Client: The target is a DUF2507 domain-containing protein from Bacillaceae: MVPMFAYELLRDILIPEMLGKDTDEISYWVGKHIARTFPLLSVEEISSFFKEAAWGHLELVEQNKKEMKLELTGEIVERRLLMHDEPSFRLEAGFIAEQIQSQKNIITEAHEEIAKRKKKVYFIVRWDLKDHVQGEI

The starting minibinder is: LEDLIKEFKKRYKEAGGDPAEMLETLLDFVSEVAAARRADGGDDGEFSKEEKFEVAEVIVEFYIKLFKNPDFVRYLRSQ

Backbone model:
Amino acid sequence: MVPMFAYELLRDILIPEMLGKDTDEISYWVGKHIARTFPLLSVEEISSFFKEAAWGHLELVEQNKKEMKLELTGEIVERRLLMHDEPSFRLEAGFIAEQIQSQKNIITEAHEEIAKRKKKVYFIVRWDLKDHVQGEI
Amino acid sequence: LEDLIKEFKKRYKEAGGDPAEMLETLLDFVSEVAAARRADGGDDGEFSKEEKFEVAEVIVEFYIKLFKNPDFVRYLRSQ
Repeated sequence: MVPMFAYELLRDILIPEMLGKDTDEISYWVGKHIARTFPLLSVEEISSFFKEAAWGHLELVEQNKKEMKLELTGEIVERRLLMHDEPSFRLEAGFIAEQIQSQKNIITEAHEEIAKRKKKVYFIVRWDLKDHVQGEI
Repeated sequence: LEDLIKEFKKRYKEAGGDPAEMLETLLDFVSEVAAARRADGGDDGEFSKEEKFEVAEVIVEFYIKLFKNPDFVRYLRSQ
């Protein structure tokens, strides 16, 4: 049996086929909602969750007052990039954005930048220091 | 679509904690939703955004239960 293959099939083929043009928006939403069930208190805990969820190796590579950059690598990431022209990482981006928003209590958004030649994905996470979270959406 | 979601939730509860059965159940659900879209033919074979969010809620529930399943987490670690 090959559960990892079936796990990848769901993410990279079936969900996009089902959601069509709304795949990225809804995957971002899904990631945020998963994150709300598994609140994490640090970037290190987010990285540990990524490892346990088989999403890859996640590492903080840069941070300043308004943003951070995370790097996603690993065999699972490399396989998804090899096997698909434009695999979506919007679910992971939404998960990260929600975790950082909760940790900082500041409205936070994220997007991914795929570096296919380097076999990596970057997440650019941004917040505005004057935009505090006021309620649930 | 609503009937399919109810049937999926029923089968999902019956699968218990078996990761292979949980995933198979979700794959069957996705396939049946896609087939139902084509059979209805109504709105150009595409779900409304509201219907897509109903499916997204099922997907969220699946991931949450999967990640809370100690047998599945242990299986992933062994890979």

Consultant: Every structure and binding outcome here is computed, not measured.

Client: After Y12M+V30A+V60L+F67I, how well does this binder bind?

Consultant: Less well, the predictions suggest. Binder Phe67 nestles among target Ile34, Phe38, Phe49, Ala53 and Trp55; isoleucine keeps only Ala53. Binder Leu60 also trades target Trp29 and His33 for Leu91. Lost hydrophobic packing may be responsible, but no replacement is isolated.

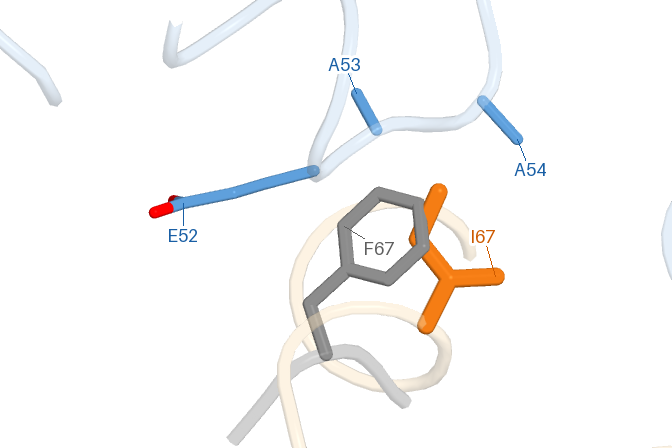
F67I near target Glu52, Ala53 and Ala54 (blue), with the old side chain (gray) overlaid on the new (orange). The close-ups each come from a single predicted structure, whose polar contacts are dashed; only those that persist from model to model count as bonds in the text.

Client: Is F67S something I'd regret ordering?

Consultant: Probably; predicted binding gets worse. The small, polar serine only grazes target Phe38, presumably leaving the ring's hydrophobic pocket unfilled.

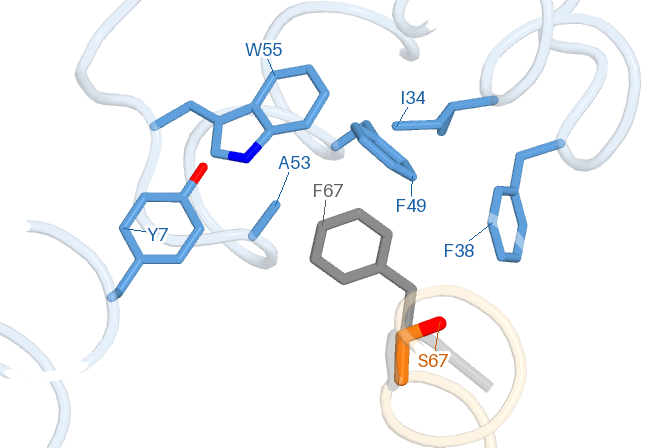
F67S among target Ile34, Phe38, Phe49 and Trp55.

Client: Is the R77K variant stronger or weaker than the running best?

Consultant: Neither; it is predicted to be about on par. Lysine keeps arginine's positive charge and its salt bridge to target Glu52.

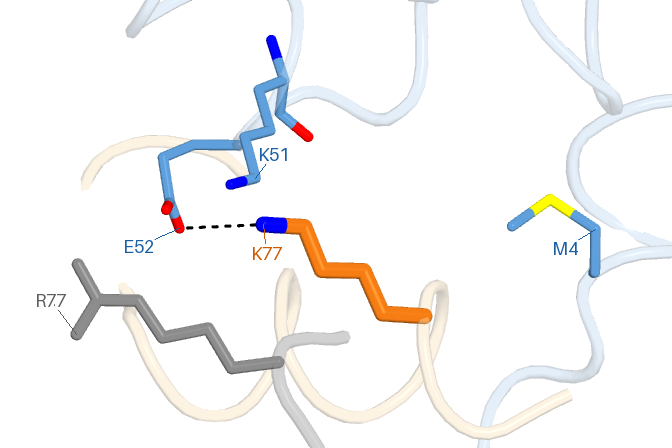
R77K, overlaid near target Lys51 and Glu52.

Client: How well does it bind after F47Y+Y63F+I64L+Q79M?

Consultant: Far less well in the prediction, with no reliable pose. Beforehand, binder Tyr63 meets target Ile34 and Leu91, and binder Ile64 meets target Thr37 and Phe38. Without trustworthy new contacts, the cause stays open.

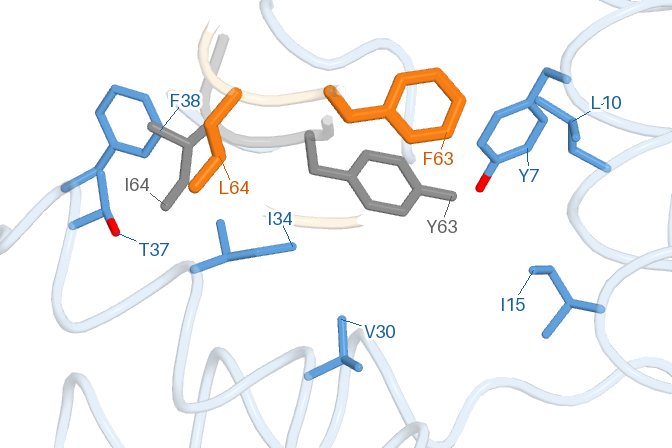
Y63F+I64L near target Ile34, Thr37 and Phe38.

Client: Would I regret ordering R37K+K49R+F67V+Y75T?

Consultant: Probably; modelled binding weakens. Binder Lys37 retains the hydrogen bond to target Glu17's backbone, and binder Arg49 adds a salt bridge to target Asp22. But binder Val67 reaches only target Phe38 and Phe49, a loss that may outweigh the extra bridge.

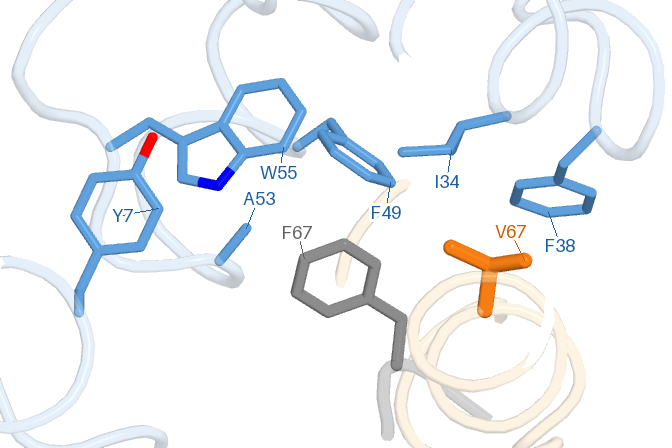
F67V among target Phe38, Phe49 and Trp55.

Client: Is L23E+E46W+F62S+L76Y stronger or weaker than the running best?

Consultant: Weaker, as modelled. Binder positions 23 and 62, now polar, let go of target Ala6 and Leu10 respectively. Binder Trp46 finds no stable partner, and binder Tyr76 only brushes the target. Any of these could contribute.

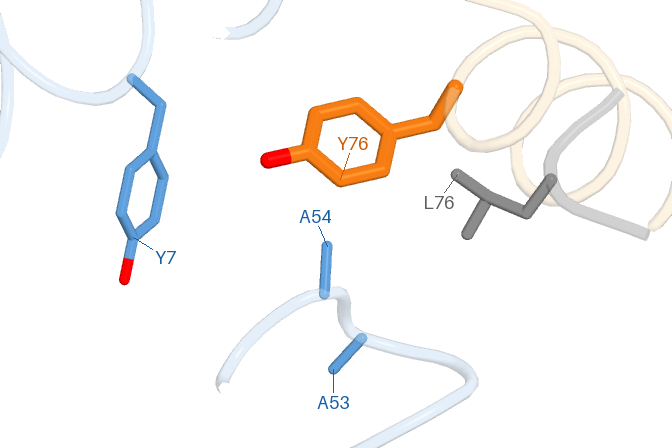
L76Y, overlaid near target Tyr7, Ala53 and Ala54.

Client: After L76Y alone, how well does it bind?

Consultant: Less well, by prediction. Leucine rests against target Ala53 and Ala54; tyrosine keeps the latter and hydrogen-bonds to the former's backbone. Contacts with target Leu10, Ile15 and Trp29 drop out elsewhere, so the larger ring may disturb how the binder sits.

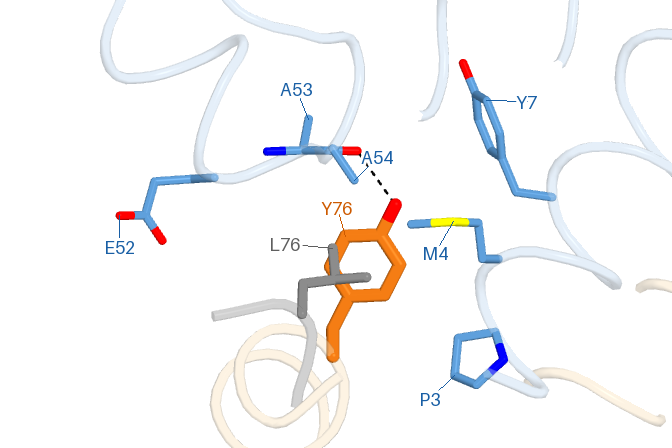
L76Y beside target Ala53 and Ala54.

Client: Is L27Y a replacement I'd regret?

Consultant: Not really; expected binding is about unchanged. Tyrosine keeps leucine's contact with target Leu14 and exchanges target Leu10 for Ala6, including a backbone hydrogen bond. Gains and losses seem to balance.

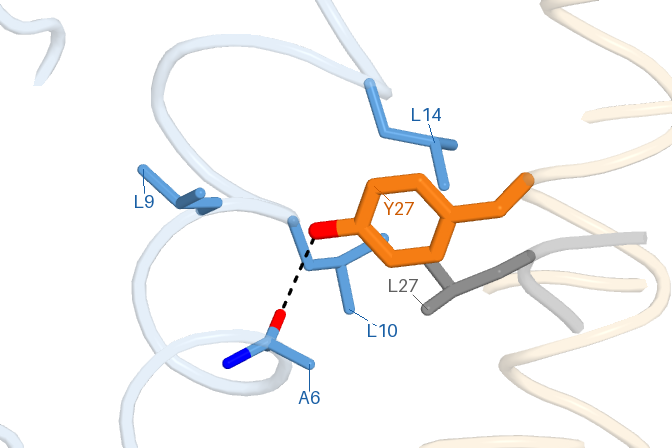
L27Y near target Ala6, Leu10 and Leu14.

Client: Does L26F+K52H+F67Q+L76F bind more strongly or weakly than the running best?

Consultant: More weakly, the predictions say. Binder His52 has a hydrogen bond to target Asp22 instead of lysine's salt bridge, and loses the bond to target Leu19's backbone. Binder Gln67 puts a polar amide into the hydrophobic pocket. Either could be costly.

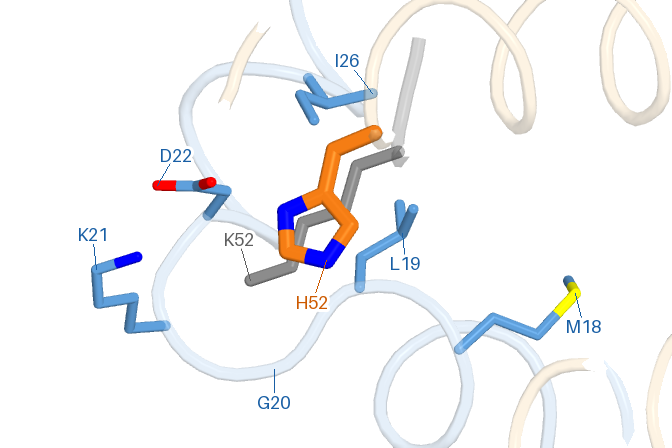
K52H near target Leu19, Asp22 and Ile26.

Client: How is binding after L26M+Y63L+L66M+F67L?

Consultant: It is predicted to be far worse, with no dependable placement. Both binder rings that touch target Ile34, Tyr63 and Phe67, are gone. That is a plausible cause, though this trial cannot separate the replacements.

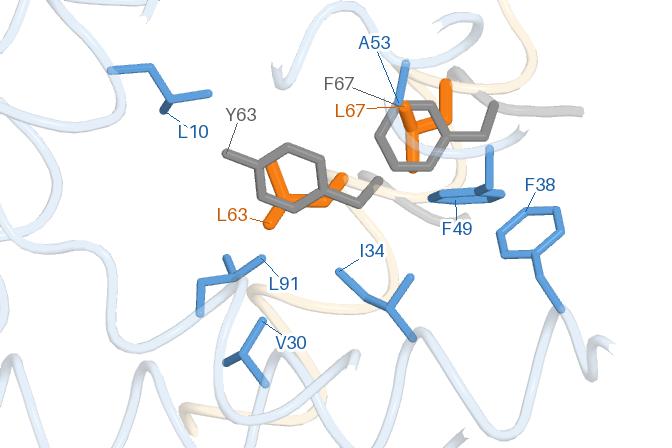
Y63L+F67L near target Ile34, Phe38 and Leu91.

Client: Would ordering L26V+F53K+I59V+F62H be a cause for regret?

Consultant: Probably; computed binding falls sharply, and the binder shifts. Its positions 26 and 62 both lose target Leu10, its Val59 meets target Met18 instead of Ile15, and its Lys53 brings a charge against target Ile26 and Trp29. Poorer hydrophobic coverage is the likely problem.

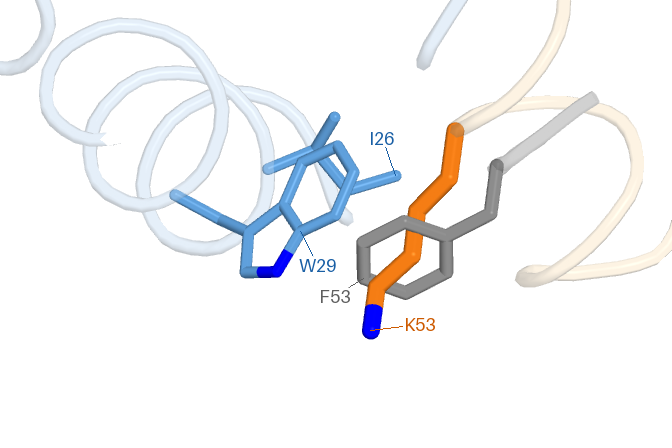
F53K beside target Ile26 and Trp29.

Client: Is V30A+E51D+A56G+V60L stronger or weaker than the running best?

Consultant: Stronger in the prediction, so it succeeds the starting design as the running best. Binder Leu60 keeps target Trp29, Val30 and His33 and adds Ile34, while binder Gly56 eases away from target Trp29. Binder Ala30 keeps its partners, and binder Asp51 has no steady one. V30A+V60L also appears in the first trial, so context matters: perhaps glycine makes room for leucine, or keeping binder Phe67 is decisive.

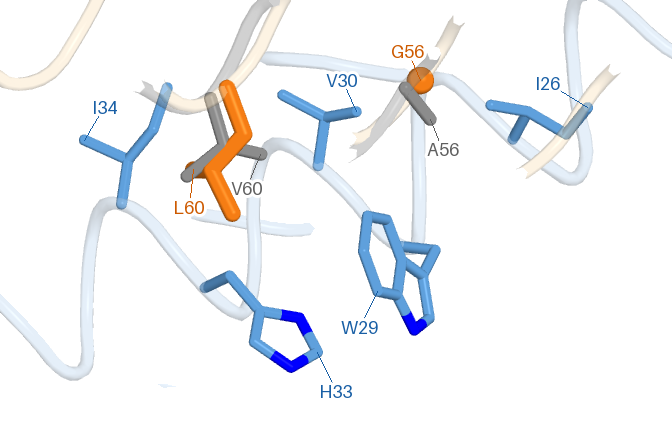
A56G+V60L near target Trp29, Val30, His33 and Ile34.

Client: After adding L26M to that, how well does it bind?

Consultant: Far better, as predicted, and the replacement is carried forward. Methionine touches target Leu10, just as leucine does. Elsewhere, binder Ile59 gains target Val30 and binder Phe72 regains target Tyr7. The flexible side chain may let the helices settle, but the contacts don't fully explain so large a gain.

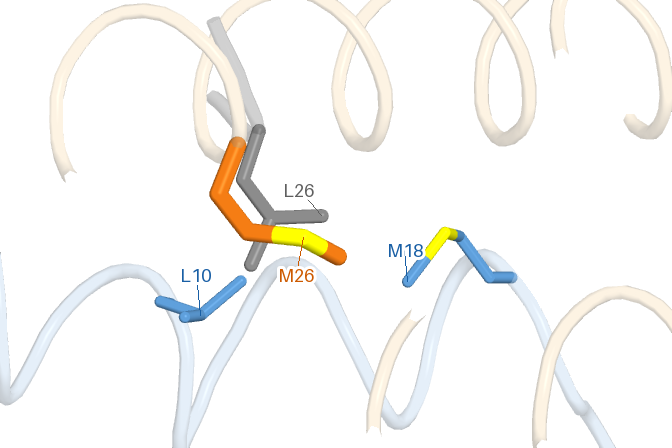
L26M near target Leu10 and Met18.

Client: Is G56L something I'd regret ordering?

Consultant: Probably; predicted binding gets much worse. Leucine presses against target Ile26, Trp29 and Val30, which glycine only skims, but binder Phe53 loses the first two. The added bulk seems to displace a useful neighbour.

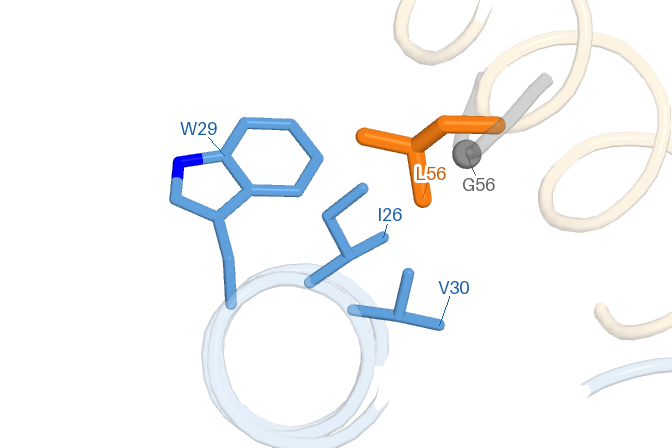
G56L against target Ile26, Trp29 and Val30.

Client: Is M26D+I59T+F67L+V73E stronger or weaker than the running best?

Consultant: Far weaker by prediction, with no credible pose. Judging from the old contacts, binder Asp26 would put a charge against target Leu10, binder Thr59 a hydroxyl near target Ile15, and binder Glu73 a like charge beside target Glu52. The binder's Phe67 ring is lost too.

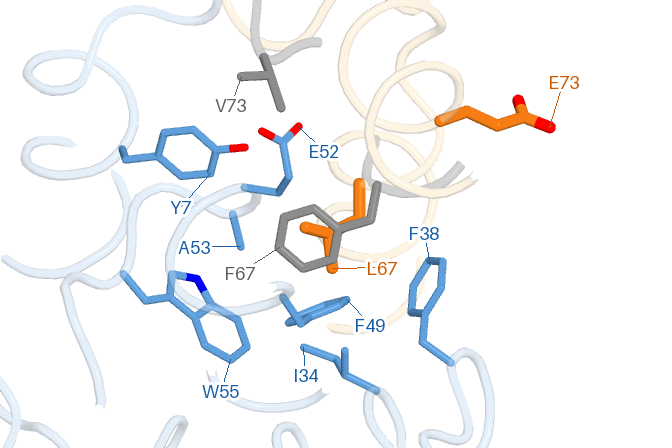
F67L+V73E near target Phe38, Phe49 and Glu52.

Client: How well does it bind after F47L?

Consultant: Much less well, as modelled. Binder Phe47, in a loop, has no lasting target contact. With leucine, its backbone hydrogen-bonds to target Asp22, the pose moves, and binder Leu23 and Met26 lose contacts with target Ala6, Tyr7 and Leu10. The ring may support the binder's own shape.

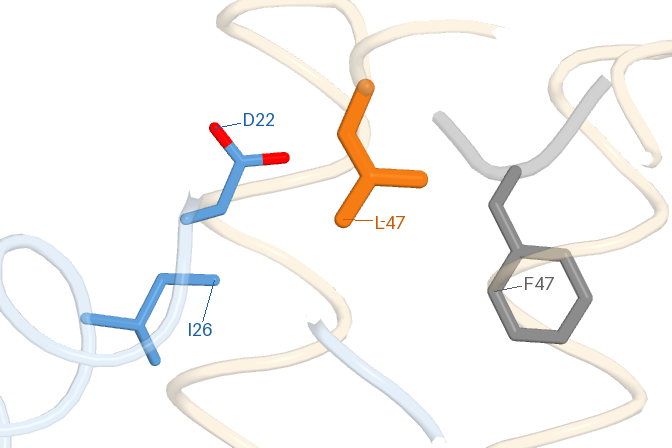
F47L, overlaid near target Asp22 and Ile26.

Client: Would I regret A30H+I59L+L60P+F67M?

Consultant: Probably; expected binding drops steeply, and the placement is uncertain. Proline could break the binder helix where Leu60 meets target Trp29 and His33, though the other replacements may contribute.

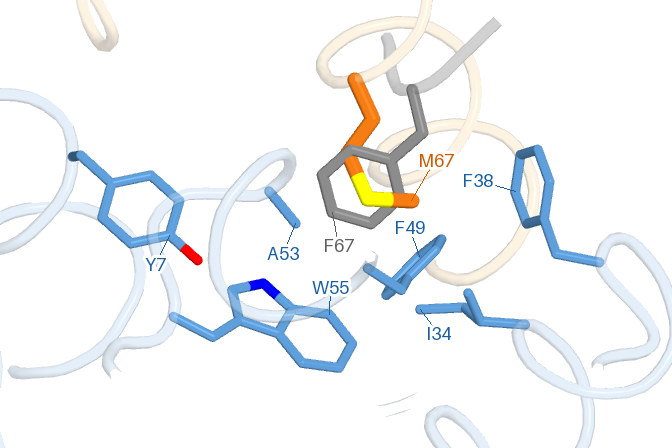
F67M among target Ile34, Phe38 and Phe49.

Client: Is F67I alone stronger or weaker than the running best?

Consultant: Weaker, in the prediction. Isoleucine keeps target Phe38, Phe49 and Ala53 but misses Ile34 and Trp55. Being hydrophobic is apparently not enough without the ring's reach.

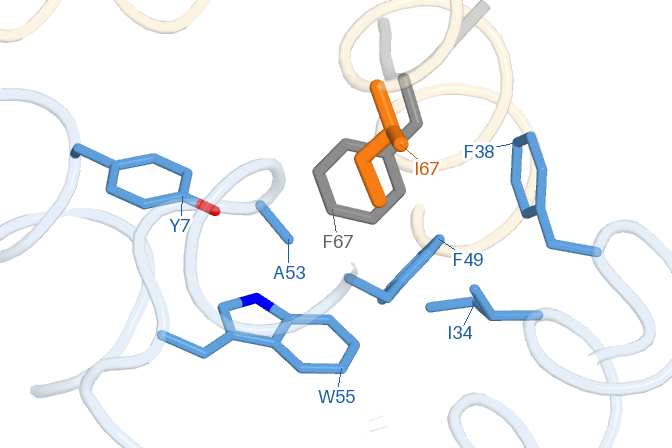
F67I among target Ile34, Phe38, Phe49 and Trp55.

Client: Which design is best overall?

Consultant: The one carrying L26M+V30A+E51D+A56G+V60L, predicted to bind far better than the start: LEDLIKEFKKRYKEAGGDPAEMLETMLDFASEVAAARRADGGDDGEFSKEDKFEVGEVILEFYIKLFKNPDFVRYLRSQ

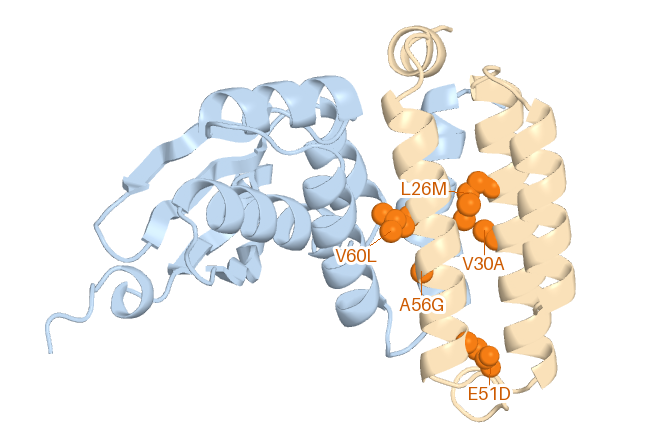
The final complex, target pale blue and binder pale orange, with changed side chains as orange spheres.

Client: What does this target want from a binder?

Consultant: The predictions favor a closely fitted hydrophobic face. The clearest preferences are binder Phe67 in the pocket around target Phe38, Phe49 and Trp55, and binder Met26 against target Leu10. They also favor a tiny residue at binder position 56, leaving its Phe53 and Leu60 room around target Trp29, and keeping binder Phe47 and Leu76.

Binder Ile59, Phe62 and Tyr63 look worth retaining, though that evidence comes from combined replacements. The best design also keeps binder Lys49 and Lys52 opposite target Glu25 and Asp22, while L27Y and R77K appear tolerated.

On the binder, the predictions argue against smaller or polar residues at 67, bulk at 56, tyrosine at 76 and, less certainly, charges on the hydrophobic face or proline within a contacting helix.